Biochemist: What is the target, and where does the binder sit?

Structural biologist: It is a DUF1330 domain-containing protein from an unclassified Sphingobium. The binder, a nanobody, covers a helix and the neighbouring strands. All structures and binding changes here come from computer modelling rather than measurement.

Biochemist: The target sequence is: MTIYIVSAMDKHDERLYAEYEADAHATFAGHDDIEILAISDHVRAIEGEPPGQRMVLIRAADEAAFDRWYHSPAYQAAKAKRLAASHARFTVMLD

The starting nanobody, numbered sequentially along its chain, is: EVQLVESGGGVVQPGGSLRLSCVASRIIVSERIMAWYRQTPGNQRDWLATIERDGTLLYADSVKGRFTVSRDNAKNTVYLQMNSLRPEDTALYYCRDFMSSYWGQGTLVTVSS

Modelled complex:
């Protein structure tokens, strides 16, 4: 059923990361079953240590919806920019 | 639950300008990721611009330099300033709260001589 995706990362190329963001936002037009619930560059730990400089929280209708978007050619092209522009700490699914 | 009302569309000549408004209720626009899209008949909605909670602005290449997204938190309103309009900008324009699946009726922009 509904799932959540949490990503944590450290950006090291702000300009290239911004290009990724524009590309990624364009991909959501064809995927109404994917929602961005939160984005922050100012992650504050309440307990423990912050897992990264930037975090993103996404909700998908189900795992198939996430897979269709994540593995779409458009998102995969955008992802290459993200991986070149940042150090990924994790991307995990909460189901 | 969220309600978004787009307005400000109309008929303009090529090279003209319009400012679209998106008045929100049941949410606070400064606490959301807000975006503008447009749609022509028979096509998917195209993303145009996003304003993030921290004020970061993102634009599609097709509108960069011509369109500006902004917000007025006192009026709980998001704007799209459209300059140097072209016939291909003719479309139904929508705003979106990324934490919602809501789509309003949109506001029609027609660019024709």

We compare each variant with the reference, the best design so far. In the binder's CDR2, Glu52 lies near the like-charged target Glu21, and Leu58 packs against target Glu21 and His25. Do Glu52→Tyr and Leu58→Ile make it stickier?

Structural biologist: Yes, it is predicted to be stickier, and becomes the reference. Tyr52 hydrogen-bonds to target Glu21 and His25 and rests against His25 and Ile39, while Ile58 touches Glu21 and Ala22. Replacing repulsion with hydrogen bonds plausibly helps, though the two mutations share the credit.

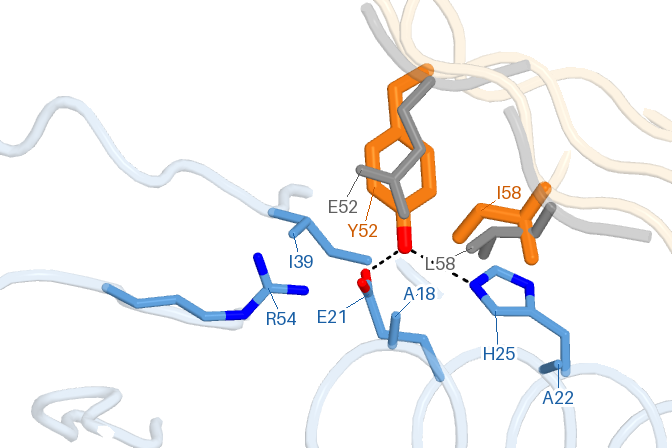
Glu52→Tyr and Leu58→Ile near target Glu21, Ala22, His25 and Ile39, with old side chains gray, new ones orange and target residues blue. Each close-up shows one of several predicted models, with close polar atoms joined by dashes; the description keeps to bonds found in a majority of the models.

Biochemist: Thr50, in CDR2, packs against target His25 and hydrogen-bonds to it. Does Thr50→Val improve recognition?

Structural biologist: No, predicted recognition worsens sharply, with no reliable pose. Valine is similar in size but has no hydroxyl, so the hydrogen bond may matter in this reference.

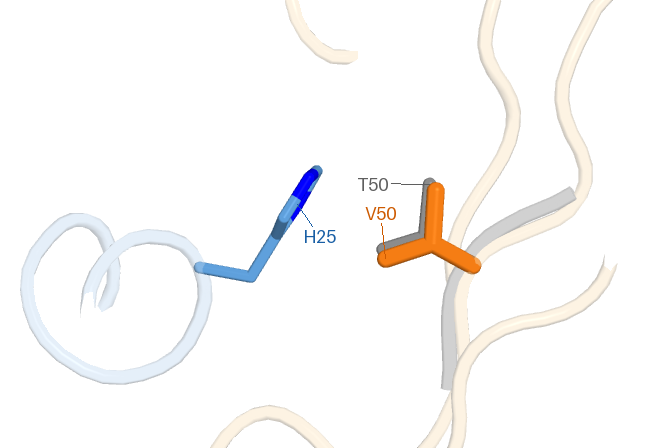
Thr50→Val beside target His25.

Biochemist: Ile58 touches target Glu21 and Ala22, and CDR3's Met99 touches target Leu37. Is Ile58→Leu with Met99→Phe better, worse or a tie?

Structural biologist: Much worse, by prediction, and the placement is uncertain. The starting design accommodates Leu58, so I suspect the rigid ring replacing flexible methionine, though neither mutation is isolated.

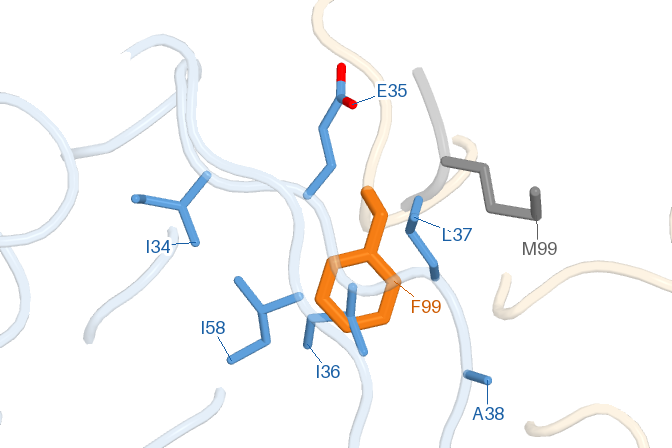
Met99→Phe near target Ile36, Leu37 and Ala38.

Biochemist: Ser101, in CDR3, only grazes target Asp32 and Glu35. Would Ser101→Val make binding worse or better?

Structural biologist: Far worse, the model says, with no convincing complex. Such light contact hardly explains that, although a branched, nonpolar side chain may sit poorly beside acidic groups.

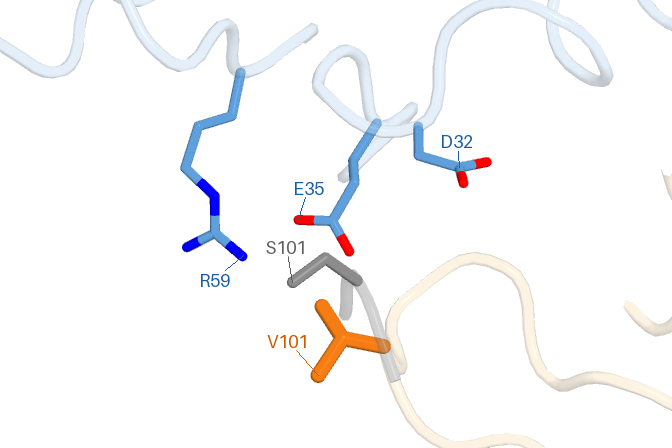
Ser101→Val near target Asp32, Glu35 and Arg59.

Biochemist: Tyr52 hydrogen-bonds to target Glu21 and His25 and lies against His25 and Ile39. Is Tyr52→Pro an improvement?

Structural biologist: No, it is a large predicted step backward, without a settled pose. Proline offers neither tyrosine's reach nor its hydroxyl, and may distort the loop.

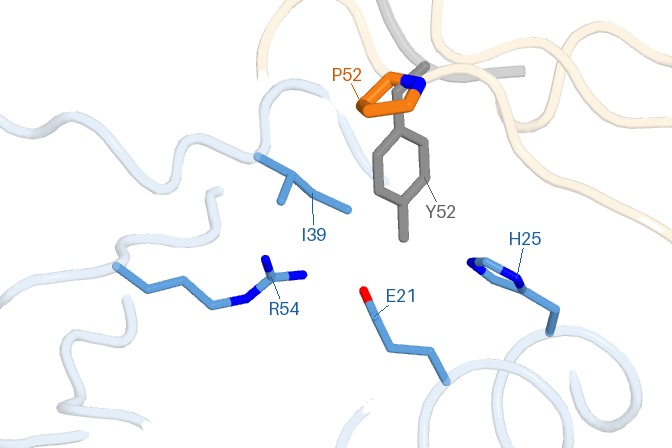
Tyr52→Pro near target Glu21, His25 and Ile39.

Biochemist: CDR1's Ile33 rests on target Ile36 and Ile39, and Thr50 bonds to target His25. Do Ile33→Trp and Thr50→Asp weaken or strengthen binding?

Structural biologist: They greatly weaken predicted binding, leaving the orientation unresolved. Tryptophan may crowd the hydrophobic patch, or aspartate may be costly to bury.

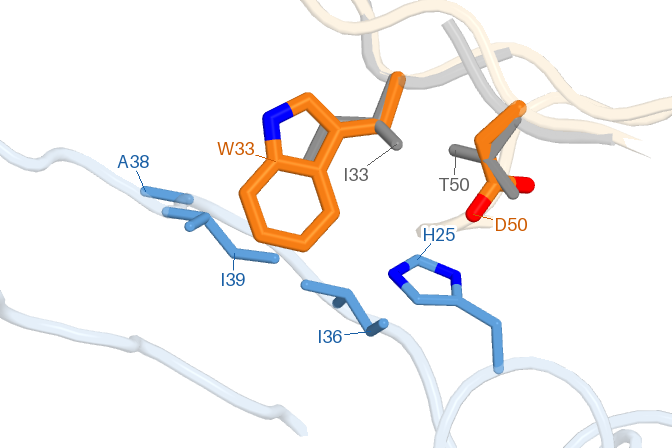
Ile33→Trp and Thr50→Asp near target His25, Ile36 and Ile39.

Biochemist: In CDR3, Met99 contacts target Leu37, and Ser100 just brushes target Glu35. Do Met99→Trp and Ser100→Tyr make the binder stickier?

Structural biologist: No, it is modelled as far less sticky, with no dependable fit. Adjacent large rings may be too much bulk against the target strand.

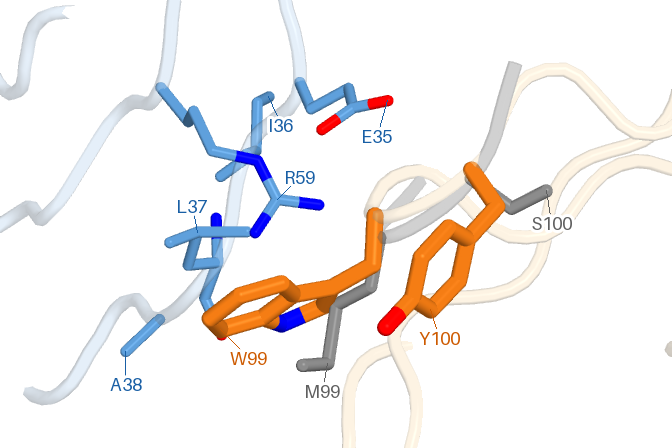
Met99→Trp and Ser100→Tyr near target Glu35, Leu37 and Arg59.

Biochemist: Tyr52 bonds to target Glu21 and His25. CDR3's Phe98 packs against target His25 and Ile36, with a backbone-to-backbone hydrogen bond to Ile36. Do Tyr52→Asp and Phe98→Val improve recognition?

Structural biologist: No, computed recognition is much poorer, and no clear pose emerges. Aspartate returns negative charge to the neighbourhood of target Glu21, and valine may be too short for the space Phe98 fills.

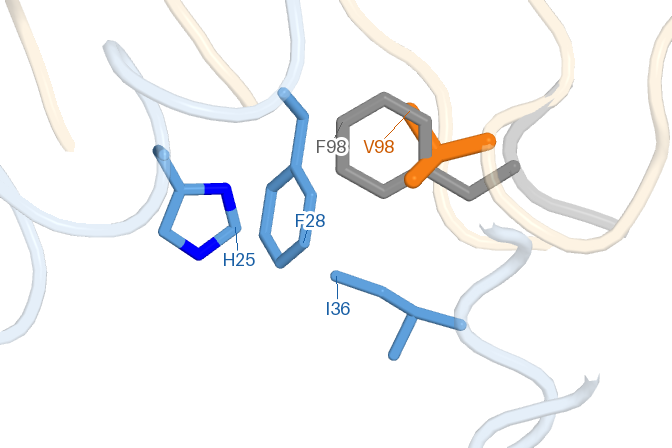
Phe98→Val near target His25, Phe28 and Ile36.

Biochemist: Tyr52 and Ile58 both meet the target helix, sharing its Glu21. How would you tag Tyr52→His with Ile58→Phe?

Structural biologist: Worse, by a wide predicted margin, and without a trustworthy pose. Histidine may fall short of tyrosine's partners, while phenylalanine could crowd the helix.

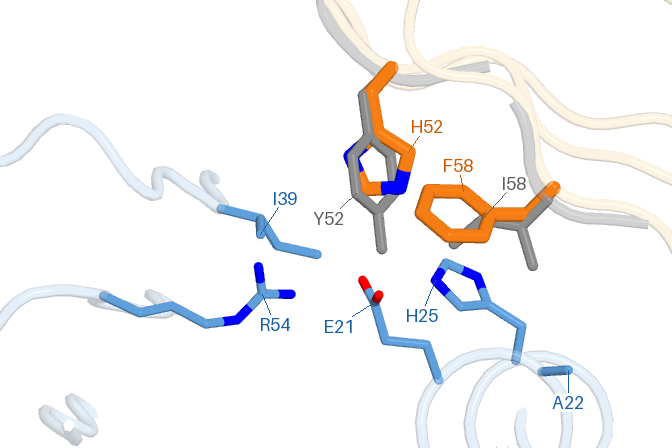
Tyr52→His and Ile58→Phe near target Glu21, Ala22 and His25.

Biochemist: Phe98 lies against target His25 and Ile36, and Ser100 skims target Glu35. Would Phe98→Leu with Ser100→Tyr be worse or better?

Structural biologist: The prediction is far worse, with the docking in doubt. Both variants carrying Tyr100 fare badly, which suggests unwelcome bulk there, but each includes another mutation.

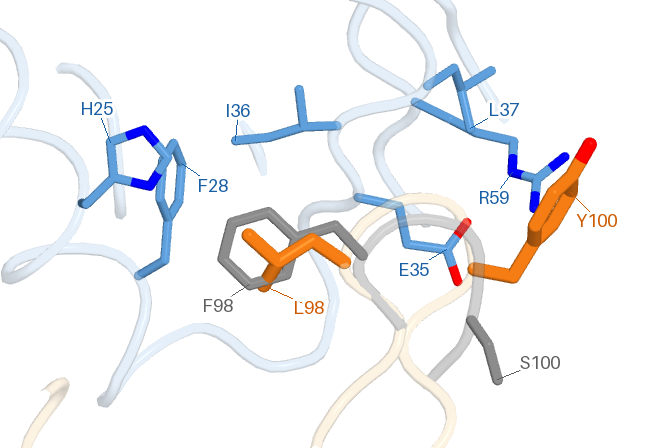
Phe98→Leu and Ser100→Tyr near target His25, Phe28, Glu35 and Ile36.

Biochemist: Ile58 sits against target Glu21 and Ala22. Does Ile58→Ser improve on the reference?

Structural biologist: No, it is a major predicted setback, with no credible pose. Small, polar serine probably gives up useful packing against the helix.

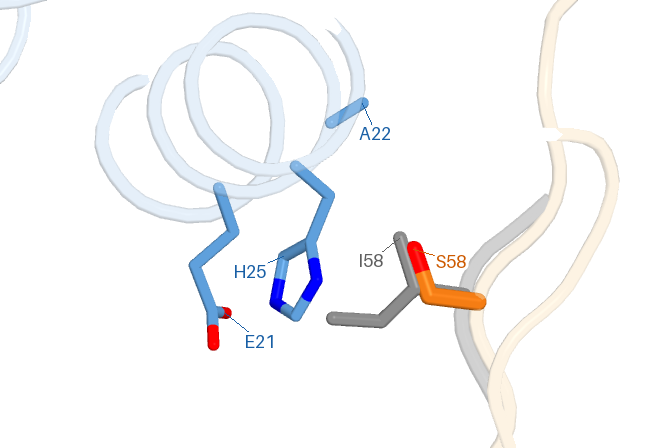
Ile58→Ser near target Glu21, Ala22 and His25.

Biochemist: With Tyr52 bonded to target Glu21 and His25, and Met99 on target Leu37, do Tyr52→Pro and Met99→Phe weaken or strengthen binding?

Structural biologist: Modelled binding weakens severely, and the complex is ill-defined. Pro52 alone already does that, so we learn little about Phe99.

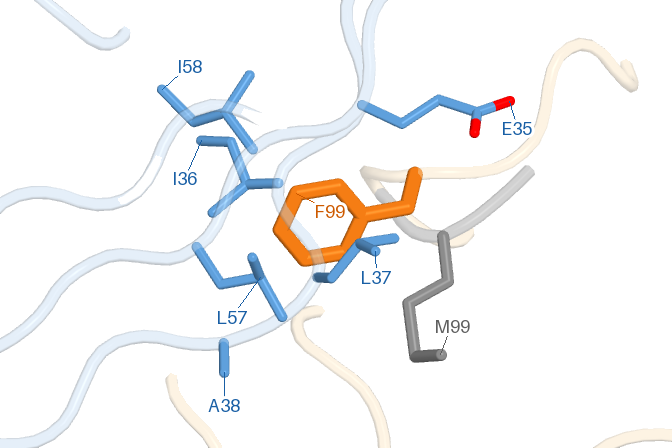
Met99→Phe beside target Glu35, Ile36 and Leu37.

Biochemist: CDR2's Thr56 has no lasting target contact, while Phe98 touches target His25 and Ile36. Do Thr56→Lys and Phe98→Leu make the binder stickier?

Structural biologist: Yes, it is expected to be stickier, and both mutations enter the reference. Lys56 forms a salt bridge with target Glu21. Leu98 keeps the backbone bond to target Ile36 and now packs against Phe28. Elsewhere, binder Arg96 gains a hydrogen bond to the backbone of target Phe28, and binder Ser101 gains one to target Glu35. Charge pairing is an appealing explanation, but neither mutation is isolated. Leucine is evidently acceptable here, adding to the suspicion of Tyr100.

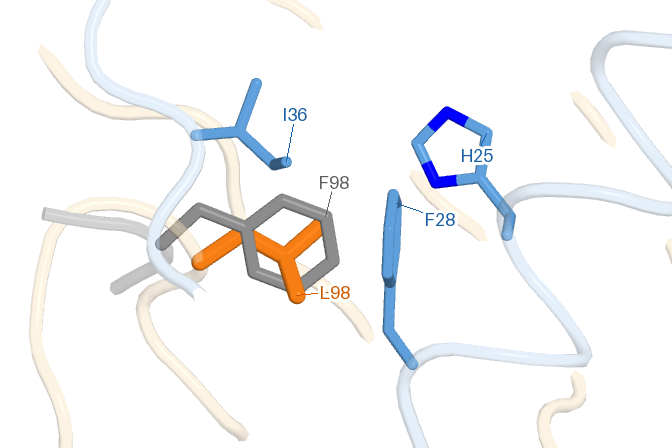
Phe98→Leu near target His25, Phe28 and Ile36.

Biochemist: Thr50 bonds to target His25, and Leu98 contacts target Phe28 and the Ile36 backbone. Do Thr50→His and Leu98→His improve recognition?

Structural biologist: No, predicted recognition falls steeply, with no secure placement. His50 may crowd target His25, and polar His98 may suit its hydrophobic neighbours poorly.

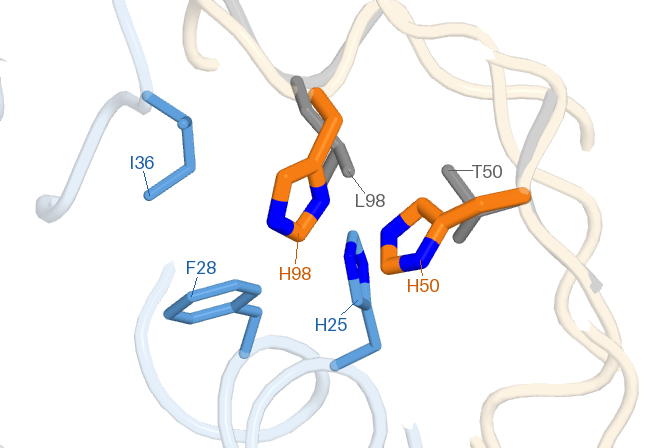
Thr50→His and Leu98→His near target His25, Phe28 and Ile36.

Biochemist: Tyr52 touches target Glu21, His25 and Ile39, and Leu98 touches target Phe28. Is Tyr52→Leu with Leu98→Lys better, worse or a tie?

Structural biologist: Far worse in the model, which cannot place it reliably. Leu52 lacks tyrosine's hydrogen-bonding group, and Lys98 would bring charge into a nonpolar spot. Either could be responsible.

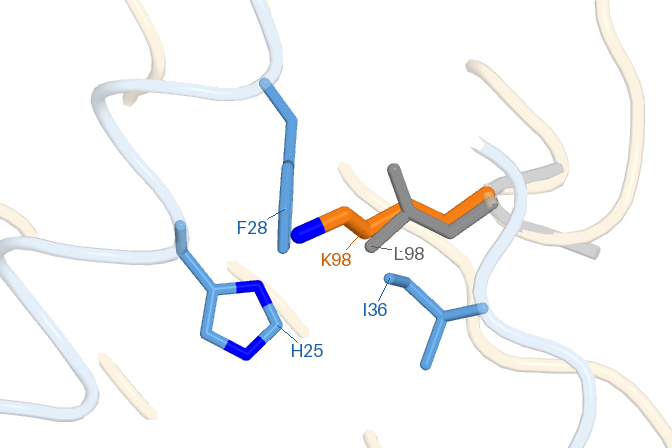
Leu98→Lys near target His25, Phe28 and Ile36.

Biochemist: Thr50 still packs against and hydrogen-bonds to target His25. Would Thr50→Val make this reference worse or better?

Structural biologist: Better, by prediction, so it is kept. Val50 packs against target His25 without the hydrogen bond, and binder Leu98 loses its contact with target Phe28. The contacts don't explain the gain. Since this same mutation fares badly before Lys56 and Leu98 arrive, perhaps their added support makes the hydroxyl dispensable.

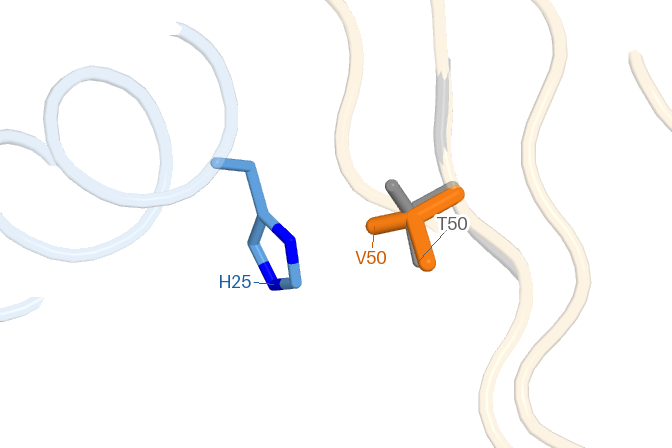
Thr50→Val next to target His25.

Biochemist: Which design is best overall?

Structural biologist: That one, carrying Thr50→Val, Glu52→Tyr, Thr56→Lys, Leu58→Ile and Phe98→Leu. It is predicted to bind far better than the start, with a confidently modelled interface.

Its sequence is: EVQLVESGGGVVQPGGSLRLSCVASRIIVSERIMAWYRQTPGNQRDWLAVIYRDGKLIYADSVKGRFTVSRDNAKNTVYLQMNSLRPEDTALYYCRDLMSSYWGQGTLVTVSS

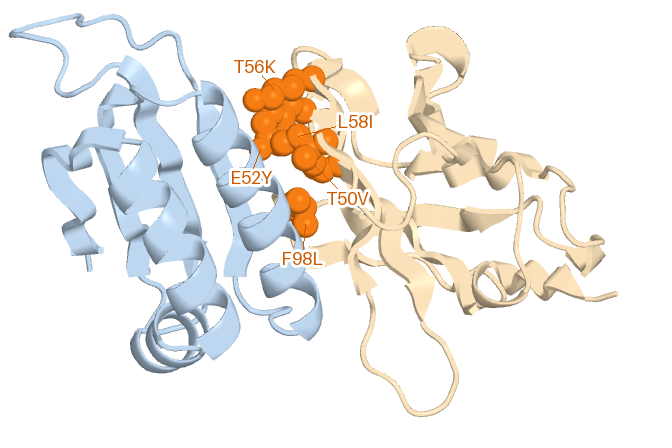
The final complex, with the target pale blue, the binder pale orange and side chains that differ from the start as orange spheres.

Biochemist: So what does this target want from a binder?

Structural biologist: On the target helix, the predictions favor Tyr52 reaching Glu21 and His25, positive Lys56 pairing with Glu21, and hydrophobic Ile58 against Glu21 and Ala22. Position 50 suits a compact side chain, with valine preferred only alongside Lys56 and Leu98. Framework Trp47 and Tyr37, never varied, also cover the helix.

Along the target strand, they favor moderately sized nonpolar residues: Ile33 on Ile36, Met99 on Leu37, and Leu98 bonded to Ile36 through its backbone. Binder Arg96 hydrogen-bonds to the backbone of target Phe28 and His31, while binder Ser101 and Trp103 bond to target Asp32.

They disfavor proline at binder position 52, serine at 58 and valine at 101. Less certainly, because the mutations come in pairs, they argue against acids at 50 or 52, polar or charged groups at 98, and large rings at 33, 58, 99 or 100.